# Recognition of a DUF5615 domain by a nanobody

An isoleucine sits on a helix of the target, a DUF5615 domain-containing protein from Bacteroidota, as a hydrophobic spot among lysines and a glutamine. Nearby run a loop and a short strand. All structures and binding outcomes described here are computed, and none has been measured.

Target: MKILLDENLPKQLKIDFGTDYYVKTVRDMDWLGKKNGELLGLIVFNGFDYFITIDKNLRHQQNLDRIELKIFLLLAVNNRRESLQVLVDKIKNKIKEGNLQKINEIS

Starting nanobody: QVQLVESGGGLVQAGGSLRLSCAASGSIFSIDLMGWYRQAPGKQRELVAAILDDGYTAYADSVKGRFTISRDNAKNTVYLQMNSLKPGDTAVYYCNLREAGPRREYNYWGQGTQVTVSS

Predicted complex (target, then binder):
């Protein structure tokens, strides 16, 4: 399964996802500075199954229902790895359960 | 094509030290994550330590302060210095290297090296 981490997430979360996931960052893909619809299009075109972000504005992005992408919106006090790593465990559990919405808020 | 060779395992008394090495042979473009995992009999494989290409390190709680991970990017080699060893550290230790790149997703595993800590 392929996961993209948004540019404002710590790349250290690659450690927390473990070895069962292909995890790339926006920086790894050379997609820095791409926003909104362009980024989502690149994510889908490049075959990512999941996109992880803390950007609450994504809720307002149009055309999400028209793409095959599941999004995890992390609700945390900051974007440091120490604050986010417990949420990564919750993401992995949600993926195993298989009952995903288009946008899944994780707190 | 790419093979990982672990070395440095063995039998050691409690309180002793070991240094594990894992070197990649063959063509690798670049490595963004190196790690050590261990598996004791009847248990699942667990993360021991990881190091990113920028030097960030993470450790399992059970080894913090006793183990140190380091990497030599020129040799595509990762090391684990294991101090103050305990019988509970007994396991097969596997190295894991993850190749970087926009369209690269290779995940390389070593064959494992046994570490046995006697009381």
């Amino acid at each position: 399964m392929k996961i993209l981490l948004d540019e404002n997430l710590p790349k250290q979360l690659k450690i927390d996802f473990g070895t069962d996931y292909y995890v790339k960052t926006v920086r790894d893909m050379d997609w820095l500075g791409k926003k909104n619809g362009e980024l989502l299009g690149l994510i889908v075109f490049n075959g990512f199954d999941y996109f992880i972000t803390i950007d609450k504005n994504l809720r307002h992005q149009q055309n999400l229902d028209r793409i095959e992408l599941k999004i995890f919106l992390l609700l945390a006090v900051n974007n440091r790895r120490e604050s986010l790593q417990v949420l990564v465990d919750k993401i992995k559990n949600k993926i195993k359960e298989g009952n995903l919405q288009k946008i899944n808020e994780i707190s | 094509q790419v093979q990982l060779v672990e070395s440095g395992g063995g039998l050691v008394q409690a309180g002793g030290s070991l240094r594990l090495s894992c070197a990649a042979s063959g063509s690798i473009f670049s490595i963004d994550l190196m790690g050590w995992y261990r598996q004791a009999p009847g248990k699942q494989r667990e993360l021991v330590a990881a190091i990113l290409d920028d030097g960030y390190t993470a450790y399992a709680d059970s080894v913090k302060g006793r183990f140190t991970i380091s990497r030599d990017n020129a040799k595509n080699t990762v090391y684990l210095q294991m101090n103050s060893l305990k019988p509970g550290d007994t396991a097969v230790y596997y190295c894991n290297l993850r190749e970087a790149g926009p369209r690269r997703e290779y995940n390389y595993w070593g064959q494992g090296t046994q570490v046995t800590v006697s009381s």

Numbering is sequential along each chain and follows no antibody scheme. Edits always refer to the nanobody, and each mutant is made from, and compared with, the running best.

## The CDR loops across the site

The first mutant combines D32E, P102K and R104Y. In CDR1, D32 forms a salt bridge with target K14, close to the like-charged target D28. In CDR3, P102 lies against target M29 and hydrogen-bonds through its backbone to target Y22, which R104 only grazes.

The combination is predicted to be beneficial and becomes the running best. E32 keeps the salt bridge and also rests against K14, K102 pairs with target D30 while retaining M29, and the Y104 backbone bonds to target K24. Binder R103 gains bonds to target Y22 and N46, and binder N107 meets target T19 as framework Y37 leaves it. Better charge pairing and backbone bonding may both help, but no edit is isolated.

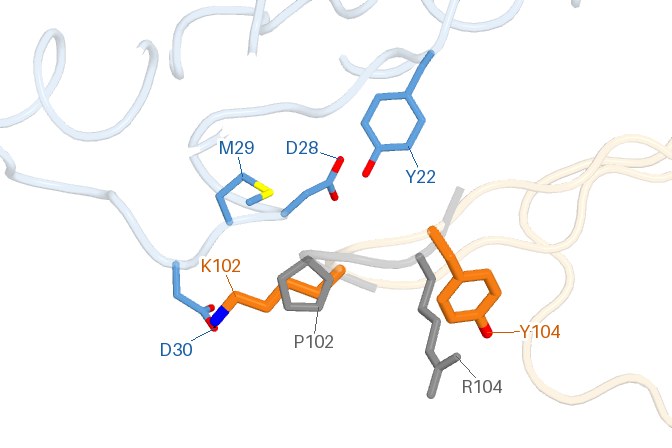
P102K and R104Y near target Y22, D28, M29 and D30, with old side chains gray, new ones orange and target residues blue. Only one of the repeated predictions is pictured each time, with dashes for its possible hydrogen bonds; the text counts only contacts that most of the models share.

Next come L52Y, A58F and Y104W. In CDR2, L52 and A58 both touch target I15, with L52 also reaching Q12, while Y104 makes its backbone bond to target K24. The calculation strongly disfavors this mutant and yields no reliable pose. All three side chains grow, so crowding, perhaps around I15, is a plausible cause.

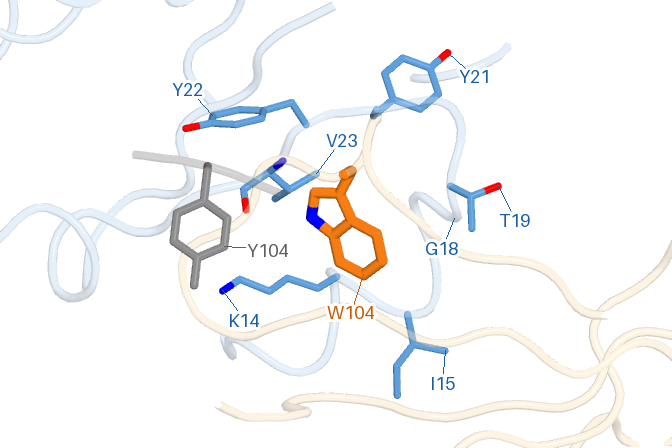
Y104W, laid onto the earlier pose, near target K14, I15, T19, Y22 and V23.

A50V, D53Q and K102L alter an alanine that touches target I15 and the salt-bridge partners of target K11 and D30. The result is predicted to be strongly deleterious, and the complex cannot be placed with confidence. Lost charge pairing or added bulk beside I15 could each be responsible.

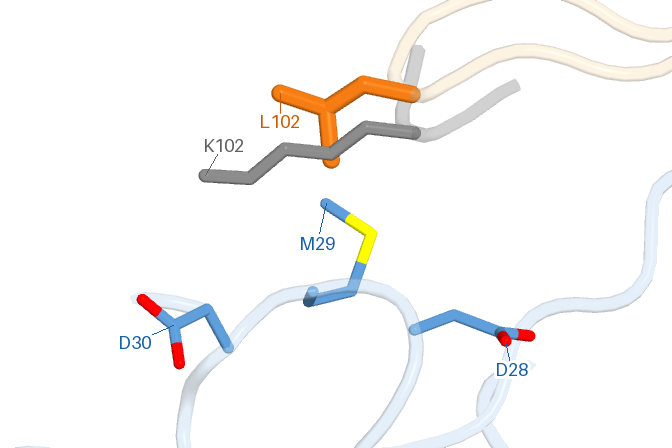
K102L beside target D28, M29 and D30.

## The rim at target T19 and Y22

N107S shortens a CDR3 residue that rests on target T19. This edit is disfavored by the calculation. The serine makes no lasting contact, binder Y37 returns to T19, and the bonds from R103 to target N46 and from Y104 to target K24 disappear. Asparagine may help hold the rest of the loop in position.

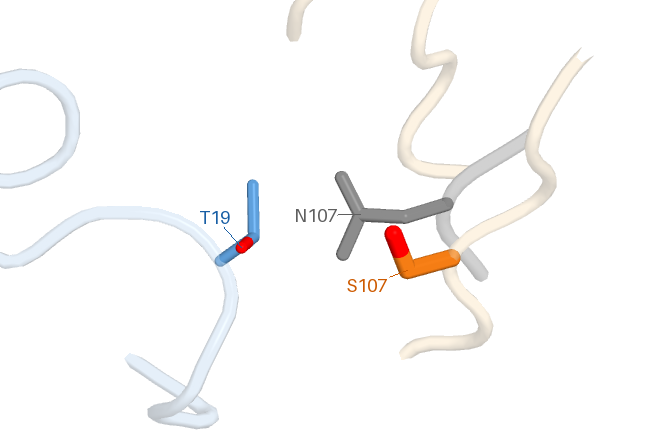
N107S beside target T19.

E105D keeps the charge but shortens a CDR3 side chain that lies against target Y22. The change is predicted to be deleterious. D105 retains Y22, and both it and binder E32 form salt bridges with target K24. However, K102 loses target M29 and D30, and R103 loses its backbone bond to Y22. The new ion pairs seem to come at the expense of the loop's fit.

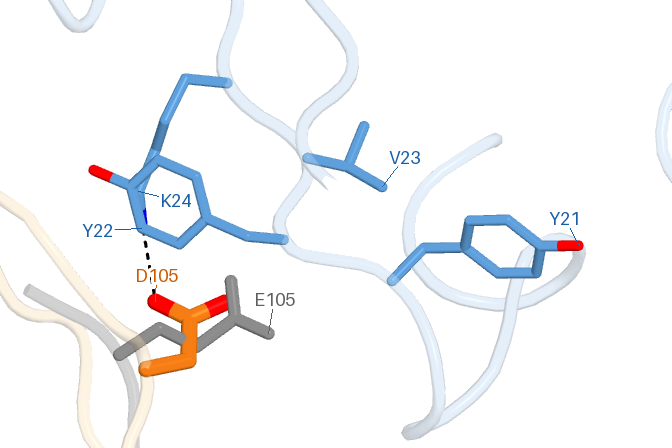
E105D beside target Y21, Y22, V23 and K24.

## Polar contacts on the helices and strand

E32S and D53S replace the acidic partners of target K14 and K11. They come with Y56K, at a CDR2 tyrosine that covers target Q12, I15 and R81 and hydrogen-bonds to R81 and E82. The mutant is strongly disfavored, with no trustworthy pose. Removing acids and adding a lysine probably suits this basic surface poorly, and the ring is lost as well.

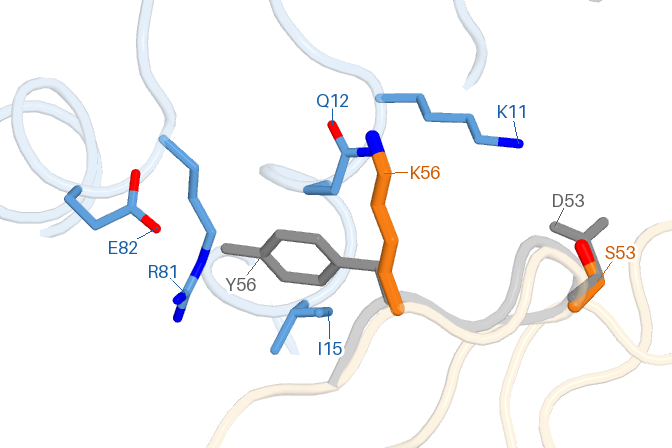
Y56K and D53S, laid onto the earlier pose, near target K11, Q12, I15, R81 and E82.

Y56N, K102N and E105M change that same tyrosine, the lysine paired with target D30 and the glutamate against target Y22. Together they are predicted to be strongly deleterious. N56 only brushes target Q12, N102 keeps M29 without the salt bridge, and M105 lies against Y21 and Y22. Binder R103 and Y104 lose their hydrogen bonds to the target. The new nonpolar contacts apparently cannot offset losses in both loops.

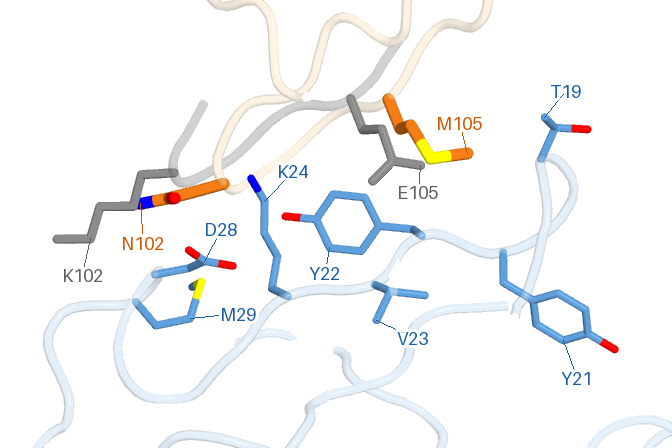
K102N and E105M near target Y21, Y22, K24, D28 and M29.

A100E puts an acid at a CDR3 position that scarcely reaches target K24. The calculation disfavors it, even though E100 forms salt bridges with target K14 and K24. The carboxylate also approaches target D28, so repulsion and the cost of shedding water may outweigh the pairing.

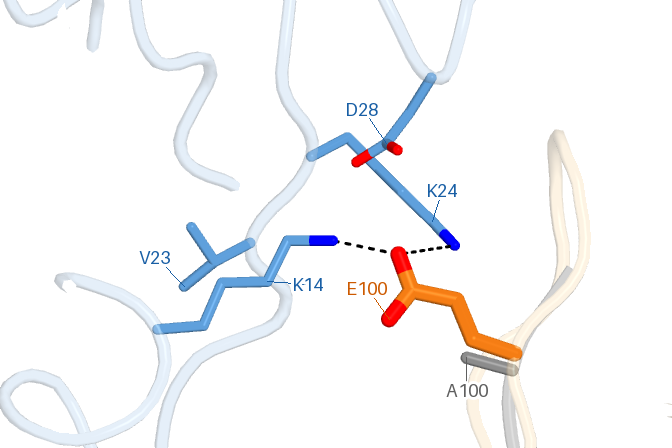
A100E among target K14, V23, K24 and D28.

The next mutant carries E32D, Y56D and R98L. E32 pairs with target K14, Y56 spans target Q12, I15, R81 and E82, and R98 in CDR3 bonds to the backbone of target G18. A large deleterious effect is predicted, and no dependable pose emerges. The starting design binds in the model with D32, so suspicion falls more on the lost ring and on leucine, whose side chain cannot hydrogen-bond.

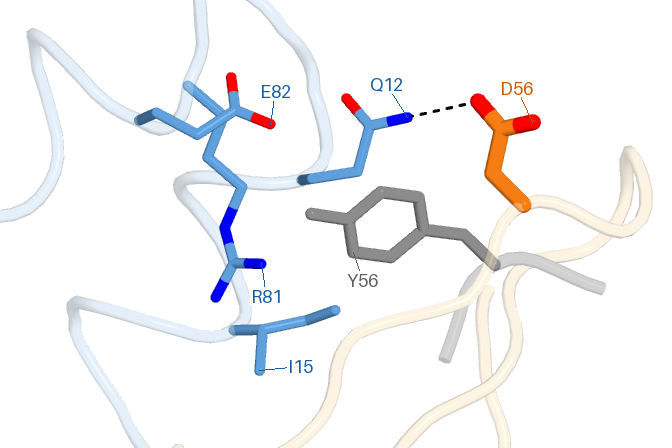
Y56D near target Q12, I15, R81 and E82.

## The strand around target K24 and the I15 patch

A100M lengthens the alanine near target K24 without adding charge. It is predicted to be deleterious. Methionine still only skims K24. Some contacts appear elsewhere, but K102 loses its salt bridge to target D30, and R103 and Y104 lose their backbone bonds to the strand. With glutamate also disfavored, size may matter more than charge at position 100.

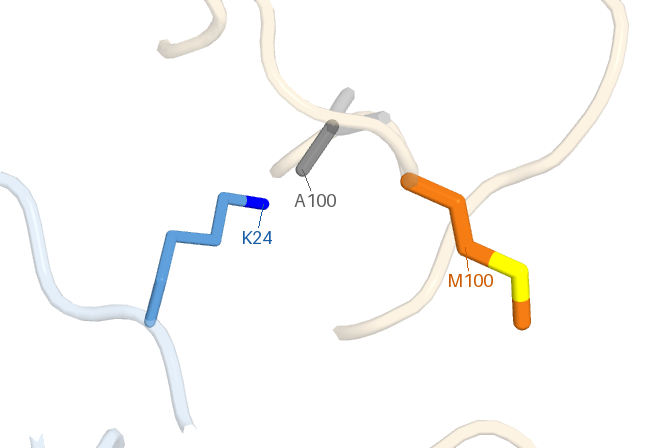
A100M beside target K24.

G101P stiffens CDR3 at a glycine whose backbone bonds to target K24. The calculation disfavors this mutant. That bond survives, and binder R98, A100 and K102 gain hydrogen bonds, while Y104 loses its own to K24. The contacts do not readily explain the outcome, though proline may strain the loop.

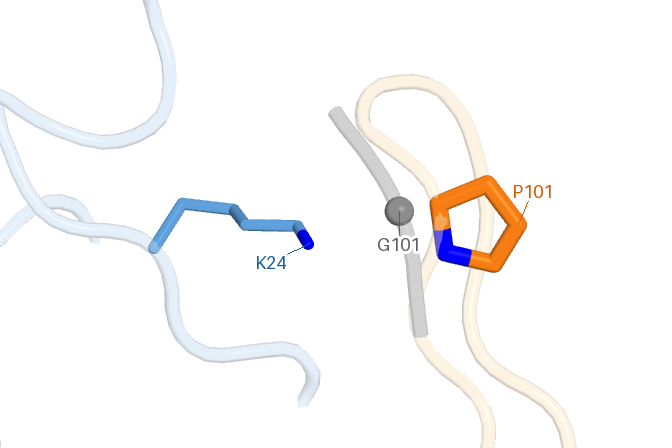
G101P beside target K24.

L52F and A58P change residues that touch target I15, and Y104F removes the hydroxyl from a residue whose backbone bonds to target K24. The set is predicted to be strongly deleterious and leaves the binding geometry uncertain. A ring at 52 may crowd I15, and proline at 58 may disrupt the nanobody's own strand, but these effects cannot be separated.

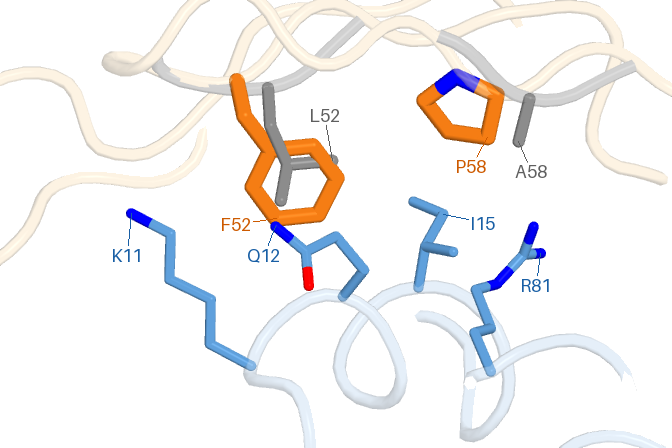
L52F and A58P, laid onto the earlier pose, near target K11, Q12, I15 and R81.

E105Q turns the acid lying against target Y22 into an amide of similar size. The edit is favored by the calculation and is carried into the running best. Q105 keeps the Y22 contact and hydrogen-bonds to the backbone of target Y21 and V23. The likely reason is that glutamine can both donate and accept hydrogen bonds, as an exposed strand edge invites. Aspartate and methionine offer no such donor.

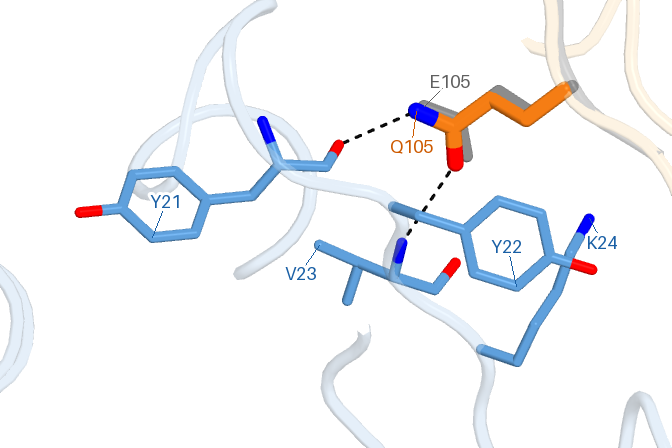
Q105 from the E105Q edit, beside target Y21, Y22, V23 and K24.

## CDR2 between target I15 and R81

Y56T and A58E replace the tyrosine reaching target R81 and the alanine on target I15, while K102N replaces the lysine at target M29 and D30. The calculation strongly disfavors the trio. T56 retains only target Q12, N102 makes faint contacts, and binder D53 loses its salt bridge to target K11. E58 pairs with R81 but sits near target D16, which seems poor compensation.

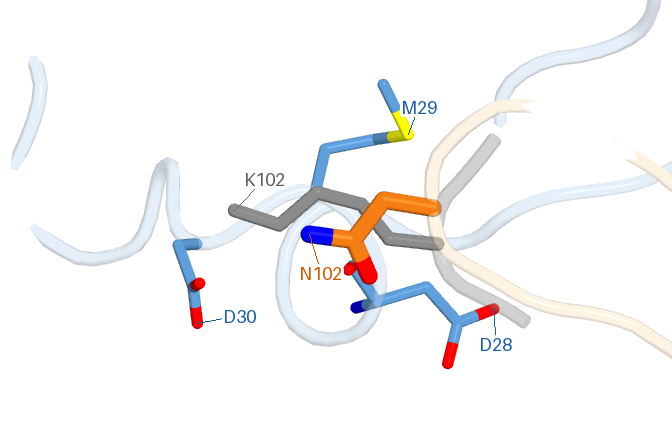
K102N beside target D28, M29 and D30.

Y56D, A58G and Y104L shrink two residues on target I15 and one bonded to target K24. This is predicted to be strongly deleterious. D56 touches only target Q12, G58 hardly reaches I15, and L104 no longer bonds to K24. Binder Q105 also loses its bond to target V23. Leaving I15 less covered probably contributes.

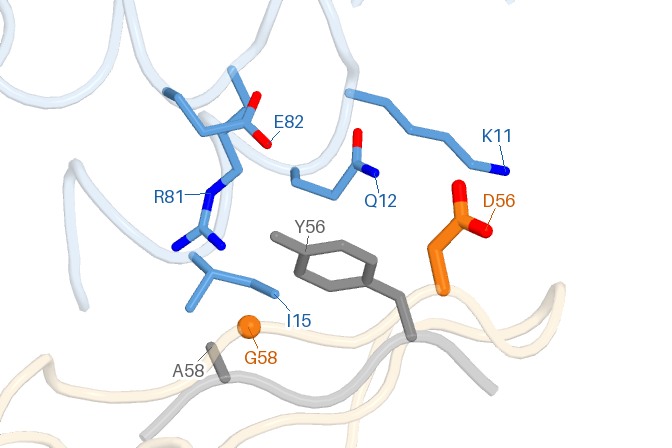
Y56D and A58G near target K11, Q12, I15, R81 and E82.

L52N and Y56S put small polar residues where leucine and tyrosine cover target Q12 and I15, and G101A adds a methyl to the glycine bonded to target K24. The mutant is heavily disfavored. A101 keeps the backbone bond, N52 still touches I15, and S56 bonds to Q12 but loses I15, R81 and E82. The thinner hydrophobic cover is a likely cause.

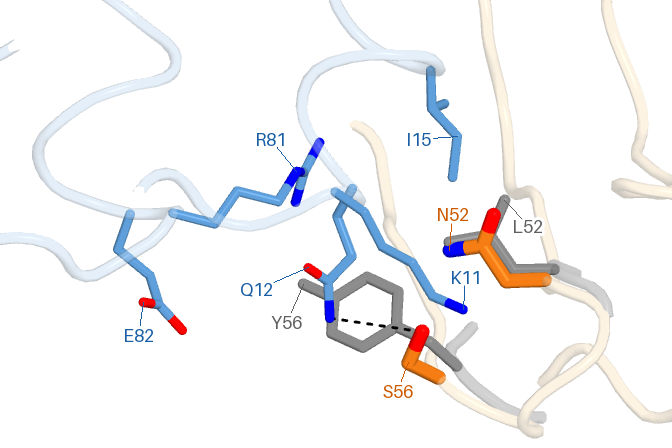
Y56S and L52N near target K11, Q12, I15, R81 and E82.

Y56D, R98A and N107S remove the tyrosine ring, the arginine now bonded to the backbone of target K14 and G18, and the asparagine on target T19. The predicted effect is strongly deleterious. D56 pairs with target K11, and both A98 and S107 touch T19, the serine here with a hydrogen bond. These gains seem too small to replace the old contacts, and binder Y104 and Q105 lose bonds to the strand as well.

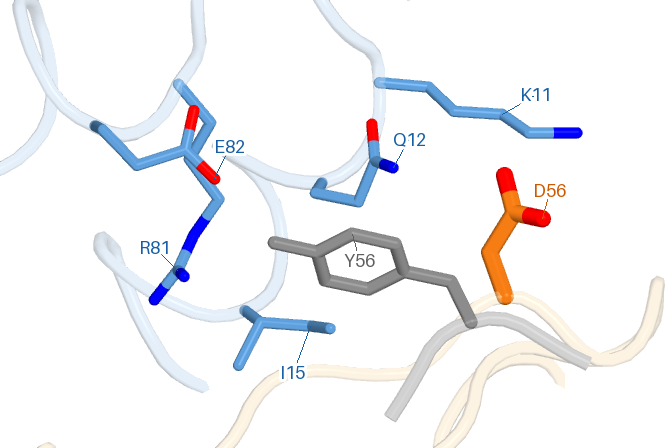
Y56D near target K11, Q12, I15, R81 and E82.

## The whole interface

The best design carries D32E, P102K, R104Y and E105Q. It is strongly favored over the start by the calculation, and its interface is predicted with confidence.

Final nanobody: QVQLVESGGGLVQAGGSLRLSCAASGSIFSIELMGWYRQAPGKQRELVAAILDDGYTAYADSVKGRFTISRDNAKNTVYLQMNSLKPGDTAVYYCNLREAGKRYQYNYWGQGTQVTVSS

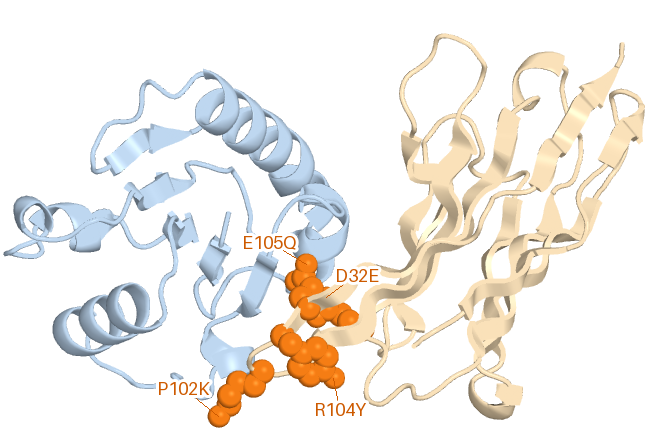
The final complex, with the target pale blue, the binder pale orange and the changed side chains as orange spheres.

The predictions favor a close nonpolar cover for target I15, supplied by binder A50, L52, Y56 and A58. Y56 also hydrogen-bonds to target R81 and E82, and every mutant lacking it is strongly disfavored, although it is never changed alone. Acids at binder 32, 53 and 54 meet target K14 and K11, and a lysine at 102 meets target D30.

Along the target's loop and strand, the predictions favor hydrogen bonds to the backbone, made by the side chains of binder R98 and Q105. The binder's own backbone adds bonds at G101, R103 and Y104, while N107 and framework W109 rest on target T19. Alanine at 100, glycine at 101, glutamine at 105 and asparagine at 107 are each preferred in single-edit comparisons.

The calculations argue against extra bulk at 100, proline at 101 and, less conclusively, aromatic rings at 52 or 58. New salt bridges to target K24 bring no predicted benefit when they come near target D28 or cost CDR3 its existing contacts.